# Designing a minibinder for a Spartinivicinus STAS/SEC14 domain-containing protein

Target sequence: MLEIFPLISDKIIAIEVDGKIEKIDVDRLIKIIDDKLKHHSQLNIFVEMKNFSGIALDALIEELKFALSHFKKFGKKAIVSDKAWIEKAVVISDKLFPSIEVQSFAPEEREKAIEWLAE

Starting binder sequence: NKDKKLEKLFRKFIKVATKVFEMFDENDDEDDEEIQKELKELEKILEELFEYAQGSDNKEEVYAFLFFAI

The two are predicted to dock like this:
């Protein structure tokens, strides 16, 4: 399940991941991003991983297609997680999308992540 | 062996995704025939990755790499 919630900045898309991500979750996220892009030329992403138990294949394919066609619309991505392996995902993201700055943060660094995205 | 196959698929995924990234960087037409061809190749590689990961003890880690990296 993917929940989108507001932060102080309207340019930050804030996402909480808790459980399995389904295609309908990705479709909702894309719609919100497209709506915000009507008012902003670039957005930042905040992703907080509460629990991750998987993603449906069609959801992942949809996310990939969107990312590859919209990568220029994003400047920074912050990932808040207690999982050590998330740093490997950051390395992969840097290779896939060199124009997007990606950083991981521990759960206790949540405010640090938000501050970094507002810079 | 399974570990080497998964690594090879992942390397291929990154290679094709990087190519698509560069193509979109030069030409932002989503309907471009060459871009669509490479996107379909990327989908195929992703499906193969997903299938191989399903039998793995670390499948959640593989799926998370793909989701959070993308």
């Amino acid at each position: 399940m993917l929940e989108i919630f507001p932060l102080i900045s309207d340019k930050i898309i804030a996402i909480e991941v808790d459980g399995k991500i389904e295609k309908i979750d990705v479709d909702r996220l894309i719609k919100i991003i497209d709506d915000k892009l009507k008012h902003h030329s670039q957005l930042n992403i905040f992703v907080e991983m509460k629990n991750f138990s998987g993603i449906a294949l069609d959801a992942l394919i949809e996310e990939l297609k969107f990312a590859l066609s919209h990568f220029k619309k994003f400047g920074k991505k912050a990932i808040v997680s207690d999982k050590a392996w998330i740093e490997k995902a950051v390395v992969i993201s840097d290779k896939l999308f060199p124009s997007i700055e990606v950083q991981s943060f521990a759960p206790e660094e949540r405010e640090k992540a938000i501050e970094w995205l507002a810079e | 062996n399974k570990d080497k196959k998964l690594e090879k698929l992942f390397r291929k995924f990154i290679k094709v995704a990087t190519k698509v990234f560069e193509m979109f960087d030069e030409n932002d037409d989503e309907d471009d025939e060459e871009i669509q061809k490479e996107l379909k190749e990327l989908e195929k590689i992703l499906e193969e990755l997903f299938e191989y990961a399903q039998g793995s003890d670390n499948k959640e880690e593989v799926y998370a790499f793909l989701f959070f990296a993308i």

All structures and binding effects described here are computed, and none is measured.

## Step 1: tyrosine 63 to leucine

What does a smaller side chain do here in the binder's helix 3?

Prediction: The edit is neutral, and the starting design remains the incumbent. Leucine rests against target Phe52 as tyrosine does, so that contact seems not to require a ring. Binder Phe67 and Phe68 lose Phe52, while contacts form elsewhere.

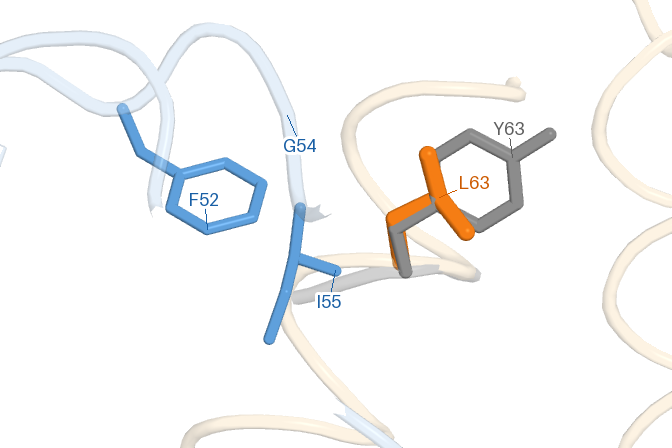
Tyrosine 63 to leucine, with the old side chain in gray, the new in orange, and target Phe52, Gly54 and Ile55 in blue. Dashes in these pictures mark polar contacts in a single prediction; the text follows the consensus of the predictions, so the two can differ.

## Step 2: leucine 42 to valine

How does shortening this side chain in binder helix 2 affect the complex?

Prediction: Stability is essentially unchanged, so the edit is dropped. Valine still reaches target Leu64, apparently preserving enough nonpolar contact.

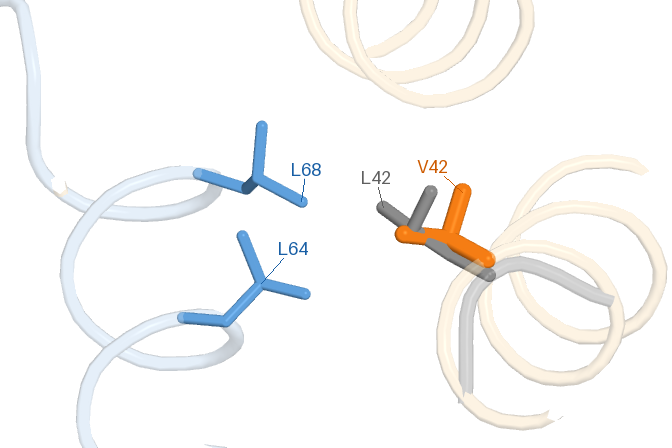
Leucine 42 to valine near target Leu64 and Leu68.

## Step 3: phenylalanine 50 to isoleucine

What follows when this ring in helix 2 becomes a branched chain?

Prediction: The edit is deleterious and is discarded. Binder Phe50 covers target Ile55, Ala56, Leu57 and Leu60. Isoleucine may be too compact to span this patch, but the variant cannot be placed reliably on the target, leaving its contacts unknown.

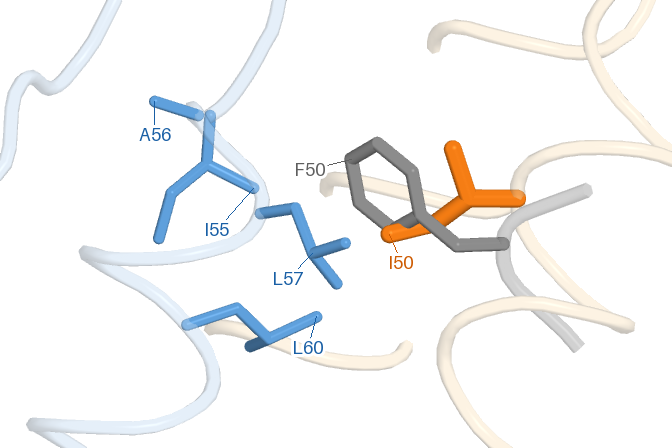
Phenylalanine 50 to isoleucine near target Ile55, Ala56, Leu57 and Leu60.

## Step 4: glutamate 43 to isoleucine

What comes of trading a charge in helix 2 for a hydrocarbon?

Prediction: The edit strongly stabilizes the complex, and this design becomes the incumbent. Glutamate lies against target Ile61 and forms a salt bridge with target Lys65. Isoleucine keeps only Ile61, while binder Phe21 gains target Leu64, Ala67 and Leu68 and loses Pro98. A nonpolar partner for Ile61 is probably worth more than the salt bridge, since charged groups are costly to strip of water.

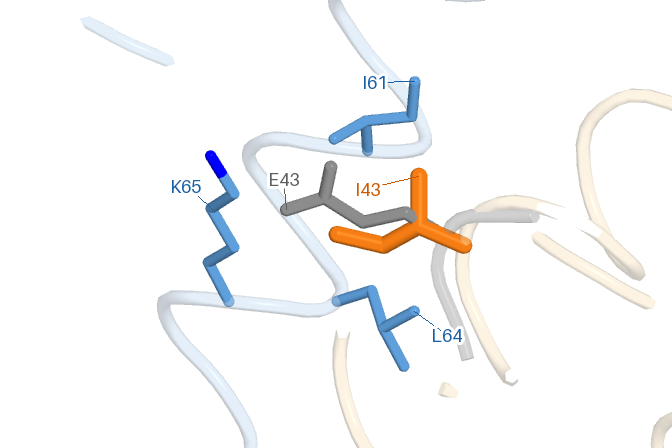
Glutamate 43 to isoleucine near target Ile61, Leu64 and Lys65.

## Step 5: glutamate 30 to glutamine and tyrosine 63 to glutamate

What happens when a binder loop loses a charge and helix 3 gains one?

Prediction: The pair is neutral and is not kept. Residue 30 only grazes target Ser69 in either form. Binder Glu63 retains tyrosine's contacts with target Phe52 and Ile55 and adds a hydrogen bond to the Ile55 backbone. Binder Phe50 loses target Leu60, which may offset that gain.

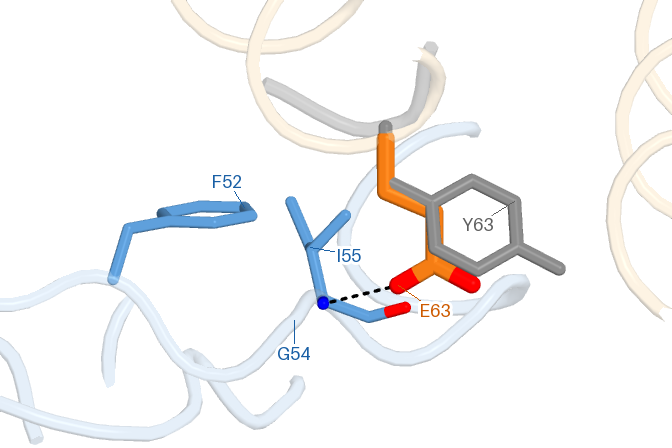
Tyrosine 63 to glutamate near target Phe52, Gly54 and Ile55.

## Step 6: glutamate 60 to glutamine and phenylalanine 67 to methionine

How do an amide and a flexible chain fare together in helix 3?

Prediction: They destabilize the complex, and the incumbent stays. Binder Gln60 hydrogen-bonds to the backbone of target Ser53 and Gly54, a loop that glutamate only skims. Binder Met67 keeps target Ile21 and Ile55 and gains Phe52, but gives up Val17 and Glu63. Poorer filling of this pocket may be the cost, though neither edit is tested alone.

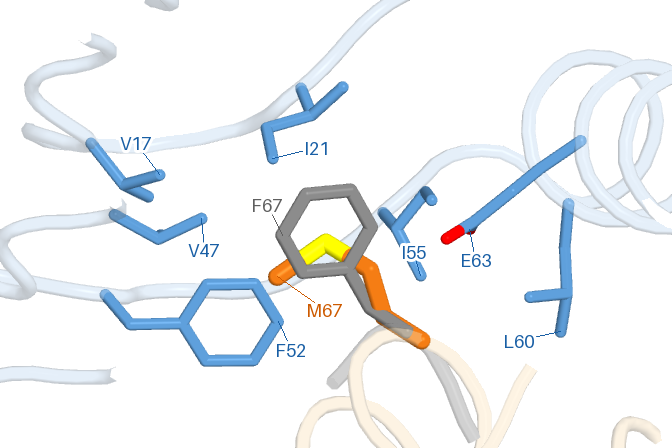
Phenylalanine 67 to methionine among target Val17, Ile21, Val47, Phe52, Ile55, Leu60 and Glu63.

## Step 7: phenylalanine 50 to methionine

What does an unbranched side chain do at this helix 2 position?

Prediction: The effect is deleterious, so phenylalanine stays. Methionine reaches target Ile55, Leu57 and Leu60 but misses Ala56. Together with the isoleucine result, this suggests that the patch prefers a broad, rigid ring.

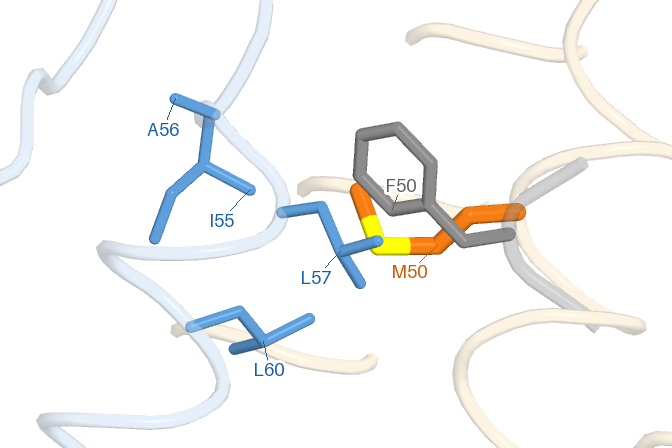
Phenylalanine 50 to methionine near target Ile55, Ala56, Leu57 and Leu60.

## Step 8: glutamate 47 to tyrosine and leucine 66 to methionine

What results from adding a ring to helix 2 and a flexible chain to helix 3?

Prediction: The complex is strongly destabilized, and both edits are dropped. Binder Tyr47 adds target Ile61 to the existing Leu57 contact, and binder Met66 still meets target Leu60. However, binder Phe21, Asp25 and Tyr63 lose target Ala67, Phe71 and Ile55, respectively. The binder may sit differently, but neither edit can be singled out.

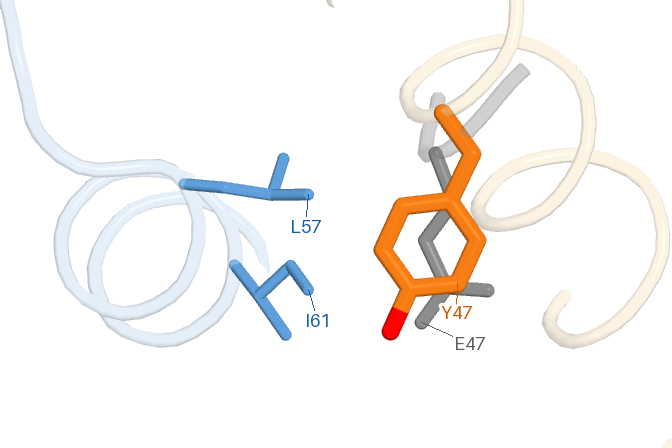
Glutamate 47 to tyrosine near target Leu57 and Ile61.

## Step 9: leucine 66 to tyrosine

How does the complex respond to a larger side chain here in helix 3?

Prediction: The edit is strongly deleterious, and the incumbent stands. Binder Leu66 nestles against target Leu60. With tyrosine, no dependable arrangement of the complex emerges, so crowding by the ring and its polar hydroxyl is only a possible explanation.

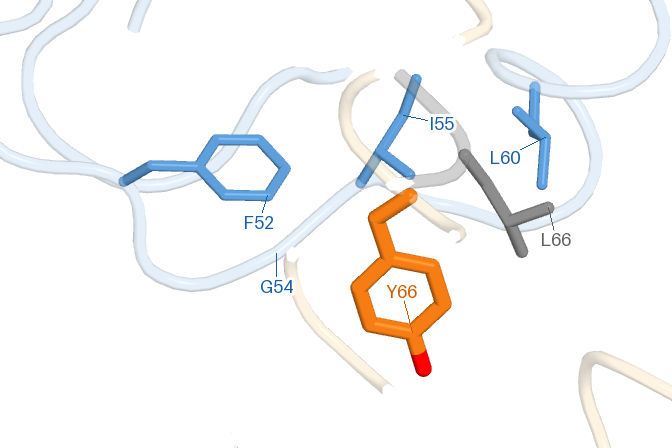
Leucine 66 to tyrosine near target Phe52, Gly54, Ile55 and Leu60.

## Step 10: leucine 46 to phenylalanine

What is the effect of extra nonpolar bulk in the middle of helix 2?

Prediction: It greatly destabilizes the complex and is rejected. The ring keeps target Leu60 but exchanges Ile61 for Leu64. Binder Phe21, Asp25 and Glu47 lose target Leu64, Phe71 and Leu57, respectively, suggesting that the ring disturbs a close fit.

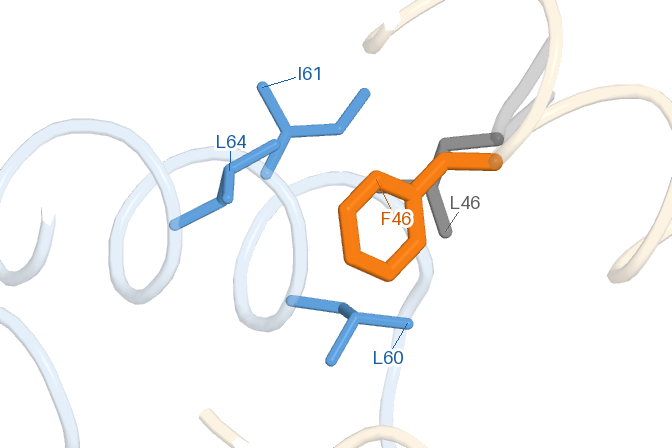
Leucine 46 to phenylalanine near target Leu60, Ile61 and Leu64.

## Step 11: leucine 42 to lysine and leucine 46 to alanine

What if neighboring turns of helix 2 receive a charge and a small side chain?

Prediction: The combination is highly deleterious and is discarded. In the incumbent, binder Leu42 meets target Leu64, and binder Leu46 meets target Leu60 and Ile61. The variant's placement is uncertain. Lysine could put a charge against a nonpolar surface and alanine could leave a gap, but their effects cannot be separated.

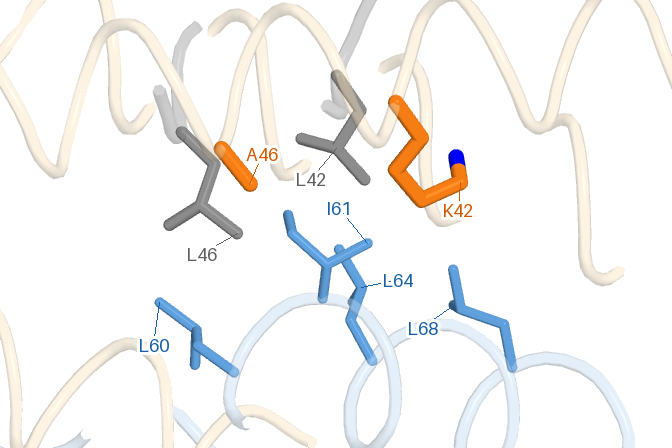
Leucine 42 to lysine and leucine 46 to alanine near target Leu60, Ile61, Leu64 and Leu68.

## Step 12: glutamate 60 to proline

What does proline do early in helix 3?

Prediction: It destabilizes the complex substantially, so glutamate stays. Glutamate brushes target Phe52 and Ser53, and proline only Phe52, a difference too small to explain the result. Proline's constrained backbone may shift the helices, consistent with binder Leu39 and Glu47 losing target Leu68 and Leu57.

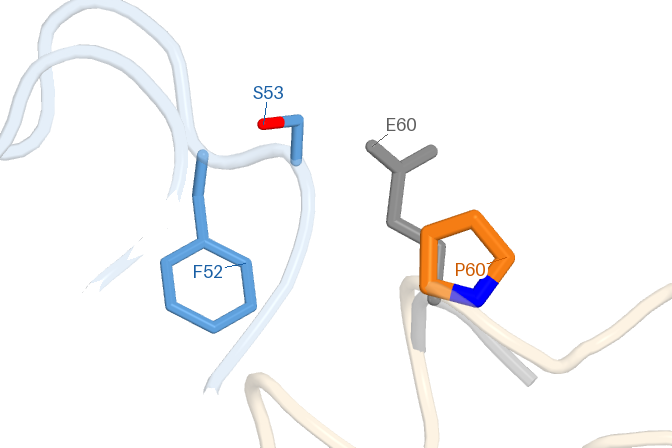
Glutamate 60 to proline near target Phe52 and Ser53.

## Step 13: alanine 17 to tryptophan and phenylalanine 50 to leucine

How does enlarging a helix 1 residue while shrinking one in helix 2 turn out?

Prediction: The pair is strongly deleterious and is not adopted. Where alanine hardly reaches target Leu96, binder Trp17 contacts target Leu64, Leu68, Leu96 and Phe97 and hydrogen-bonds to the Leu96 backbone. Yet it seems to displace binder Phe21, which loses target Leu64, Ala67 and Leu68. Binder Leu50 keeps target Leu57 and Leu60 but loses Ile55 and Ala56, so either edit could be responsible.

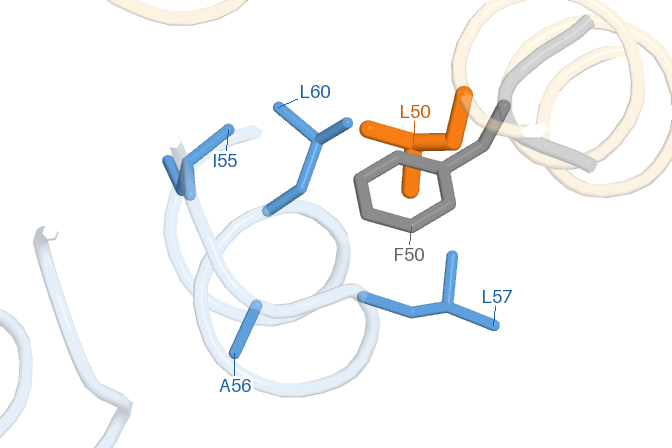
Phenylalanine 50 to leucine near target Ile55, Ala56, Leu57 and Leu60.

## Step 14: isoleucine 35 to valine

What comes of trimming this helix 2 side chain by one carbon?

Prediction: The edit is neutral, and the incumbent is retained. Neither residue has a lasting contact with the target, which probably explains the tolerance, although binder Leu39 loses target Leu68.

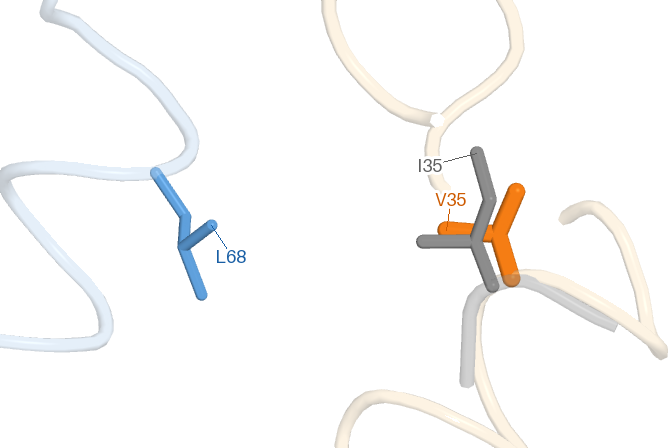
Isoleucine 35 to valine, shown with target Leu68.

## Step 15: glutamate 51 to tyrosine and phenylalanine 65 to isoleucine

What happens when helix 2 gains a ring and helix 3 gives one up?

Prediction: The pair is beneficial, and both edits enter the incumbent. Binder Tyr51 reaches target Leu57, whereas glutamate has no regular partner. Binder Ile65 keeps target Trp85 and Lys88 and adds Ala89, and binder Glu61 gains a salt bridge with Lys88. These gains apparently outweigh binder Phe50 losing target Ile55 and Leu60, though neither edit can take sole credit.

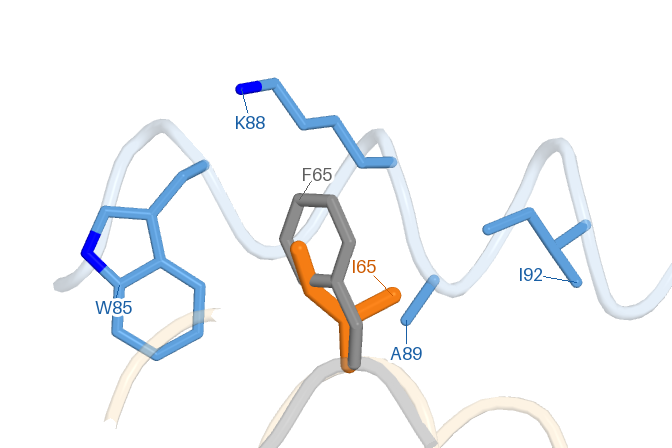
Phenylalanine 65 to isoleucine near target Trp85, Lys88, Ala89 and Ile92.

## Step 16: phenylalanine 10 to leucine and tyrosine 63 to lysine

What follows from replacing rings in both helix 1 and helix 3?

Prediction: The complex is destabilized, and neither edit is kept. Binder Leu10 loses phenylalanine's contact with target Ile92, and binder Lys63 only skims target Phe52 and Ile55, which tyrosine covers. Binder Tyr51 also loses target Leu57. Reduced nonpolar coverage is a plausible cause, even though binder Phe50 regains its lost contacts.

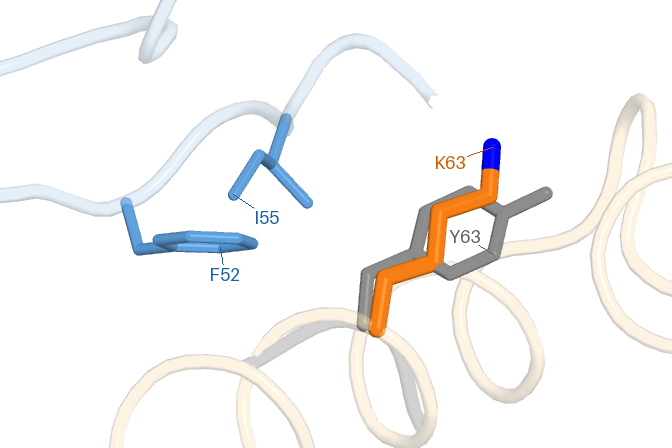
Tyrosine 63 to lysine near target Phe52 and Ile55.

## Step 17: glutamate 61 to glutamine and phenylalanine 68 to leucine

How does helix 3 fare without this charge and this ring?

Prediction: The net effect is neutral, leaving the incumbent in place. Binder Gln61 still touches target Trp85 but loses the salt bridge to Lys88. Binder Leu68 exchanges target Val17 for Ala89 while keeping Val47, Met49, Ile79, Ile86 and the backbone hydrogen bond to Lys77. This pocket seems to accept either nonpolar shape.

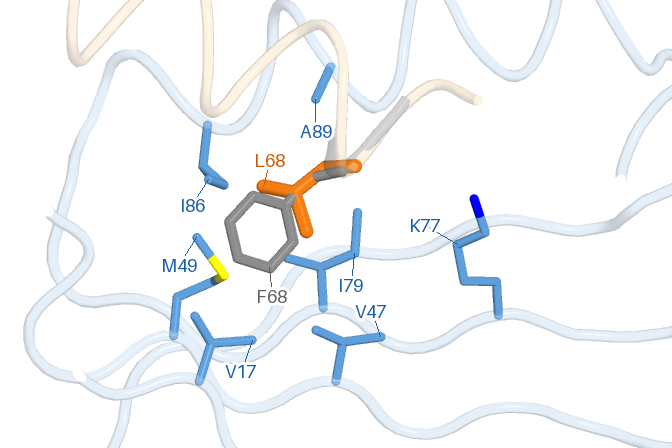
Phenylalanine 68 to leucine among target Val17, Val47, Met49, Lys77, Ile79, Ile86 and Ala89.

## Step 18: alanine 64 to glycine and alanine 69 to serine

What results when one helix 3 alanine loses its methyl group and another gains a hydroxyl?

Prediction: Together the edits stabilize the complex, and both are carried forward. Binder Gly64 largely withdraws from target Phe52 and Trp85, and binder Phe68 gains those same residues. Binder Ser69 keeps target Ala89, Ile92 and the backbone hydrogen bond to Ser93, with less close packing at Ser93. Glycine may make room for the Phe68 ring, but its contribution is not isolated.

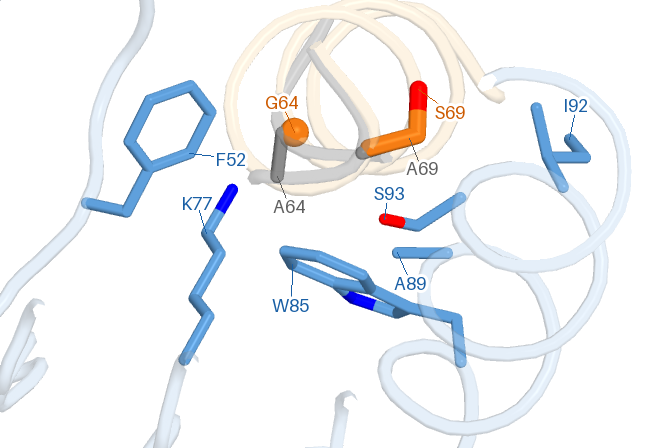
Alanine 64 to glycine and alanine 69 to serine near target Phe52, Lys77, Trp85, Ala89, Ile92 and Ser93.

## Step 19: valine 20 to alanine and tyrosine 63 to leucine

What do smaller side chains in helices 1 and 3 do together?

Prediction: They are deleterious, and the incumbent is unchanged. Binder Ala20 scarcely reaches target Leu68, which valine rests against, and binder Leu63 keeps target Phe52 but loses Ile55. Leucine's neutrality in step 1 hints that alanine is the costlier edit, although the surrounding design has since changed.

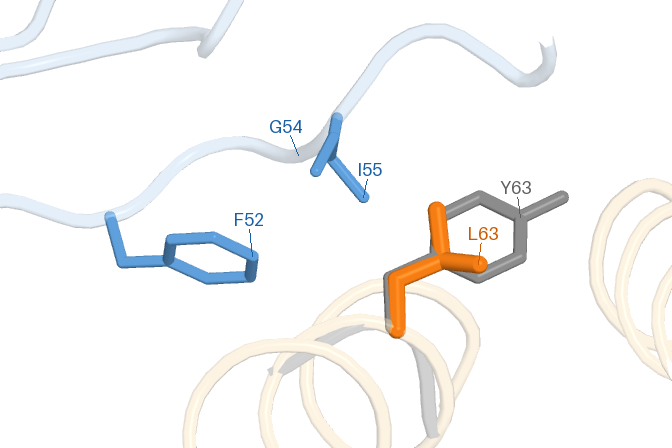
Tyrosine 63 to leucine near target Phe52, Gly54 and Ile55.

## The resulting design

The best design comes from step 18 and is predicted to form a much more stable complex than the starting binder, with a confidently modelled interface. It carries glutamate 43 to isoleucine, glutamate 51 to tyrosine, alanine 64 to glycine, phenylalanine 65 to isoleucine and alanine 69 to serine.

Final binder sequence: NKDKKLEKLFRKFIKVATKVFEMFDENDDEDDEEIQKELKELIKILEELFYYAQGSDNKEEVYGILFFSI

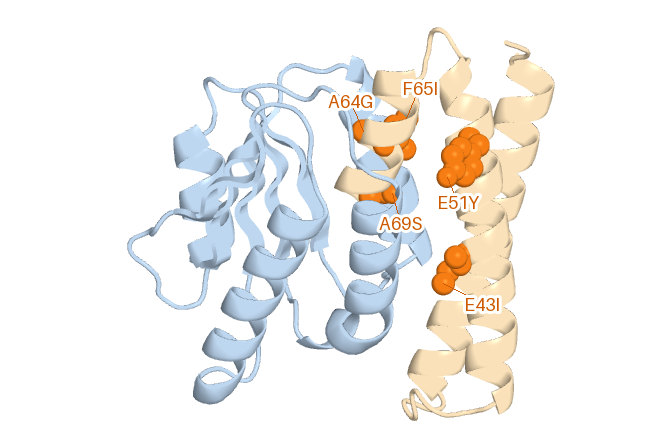
The final complex, with the target in pale blue, the binder in pale orange and side chains that differ from the start as orange spheres.

## What this target wants from a binder

The predictions favor closely fitted nonpolar side chains along the target helix bearing Leu57, Leu60, Ile61, Leu64 and Leu68. On the binder, that means isoleucine at 43, leucine at 46 and 66, leucine or valine at 42, and phenylalanine at 50. Binder Val20 and Phe21 extend this coverage, while Asp25 pairs with target Lys72.

In helix 3, the predictions favor Phe67 against target Val17, Ile21, Phe52 and Ile55, and phenylalanine or leucine at 68 in the pocket around target Val47, Met49, Ile79 and Ile86. Binder Tyr51 with Ile65, and Gly64 with Ser69, are supported only as pairs. Position 63 appears more tolerant.

The edits to avoid are rings at 46 or 66, smaller or more flexible replacements for Phe50, proline at 60, and lysine at 42 combined with alanine at 46. Extra contacts alone do not ensure a predicted gain, particularly when established ones are lost elsewhere.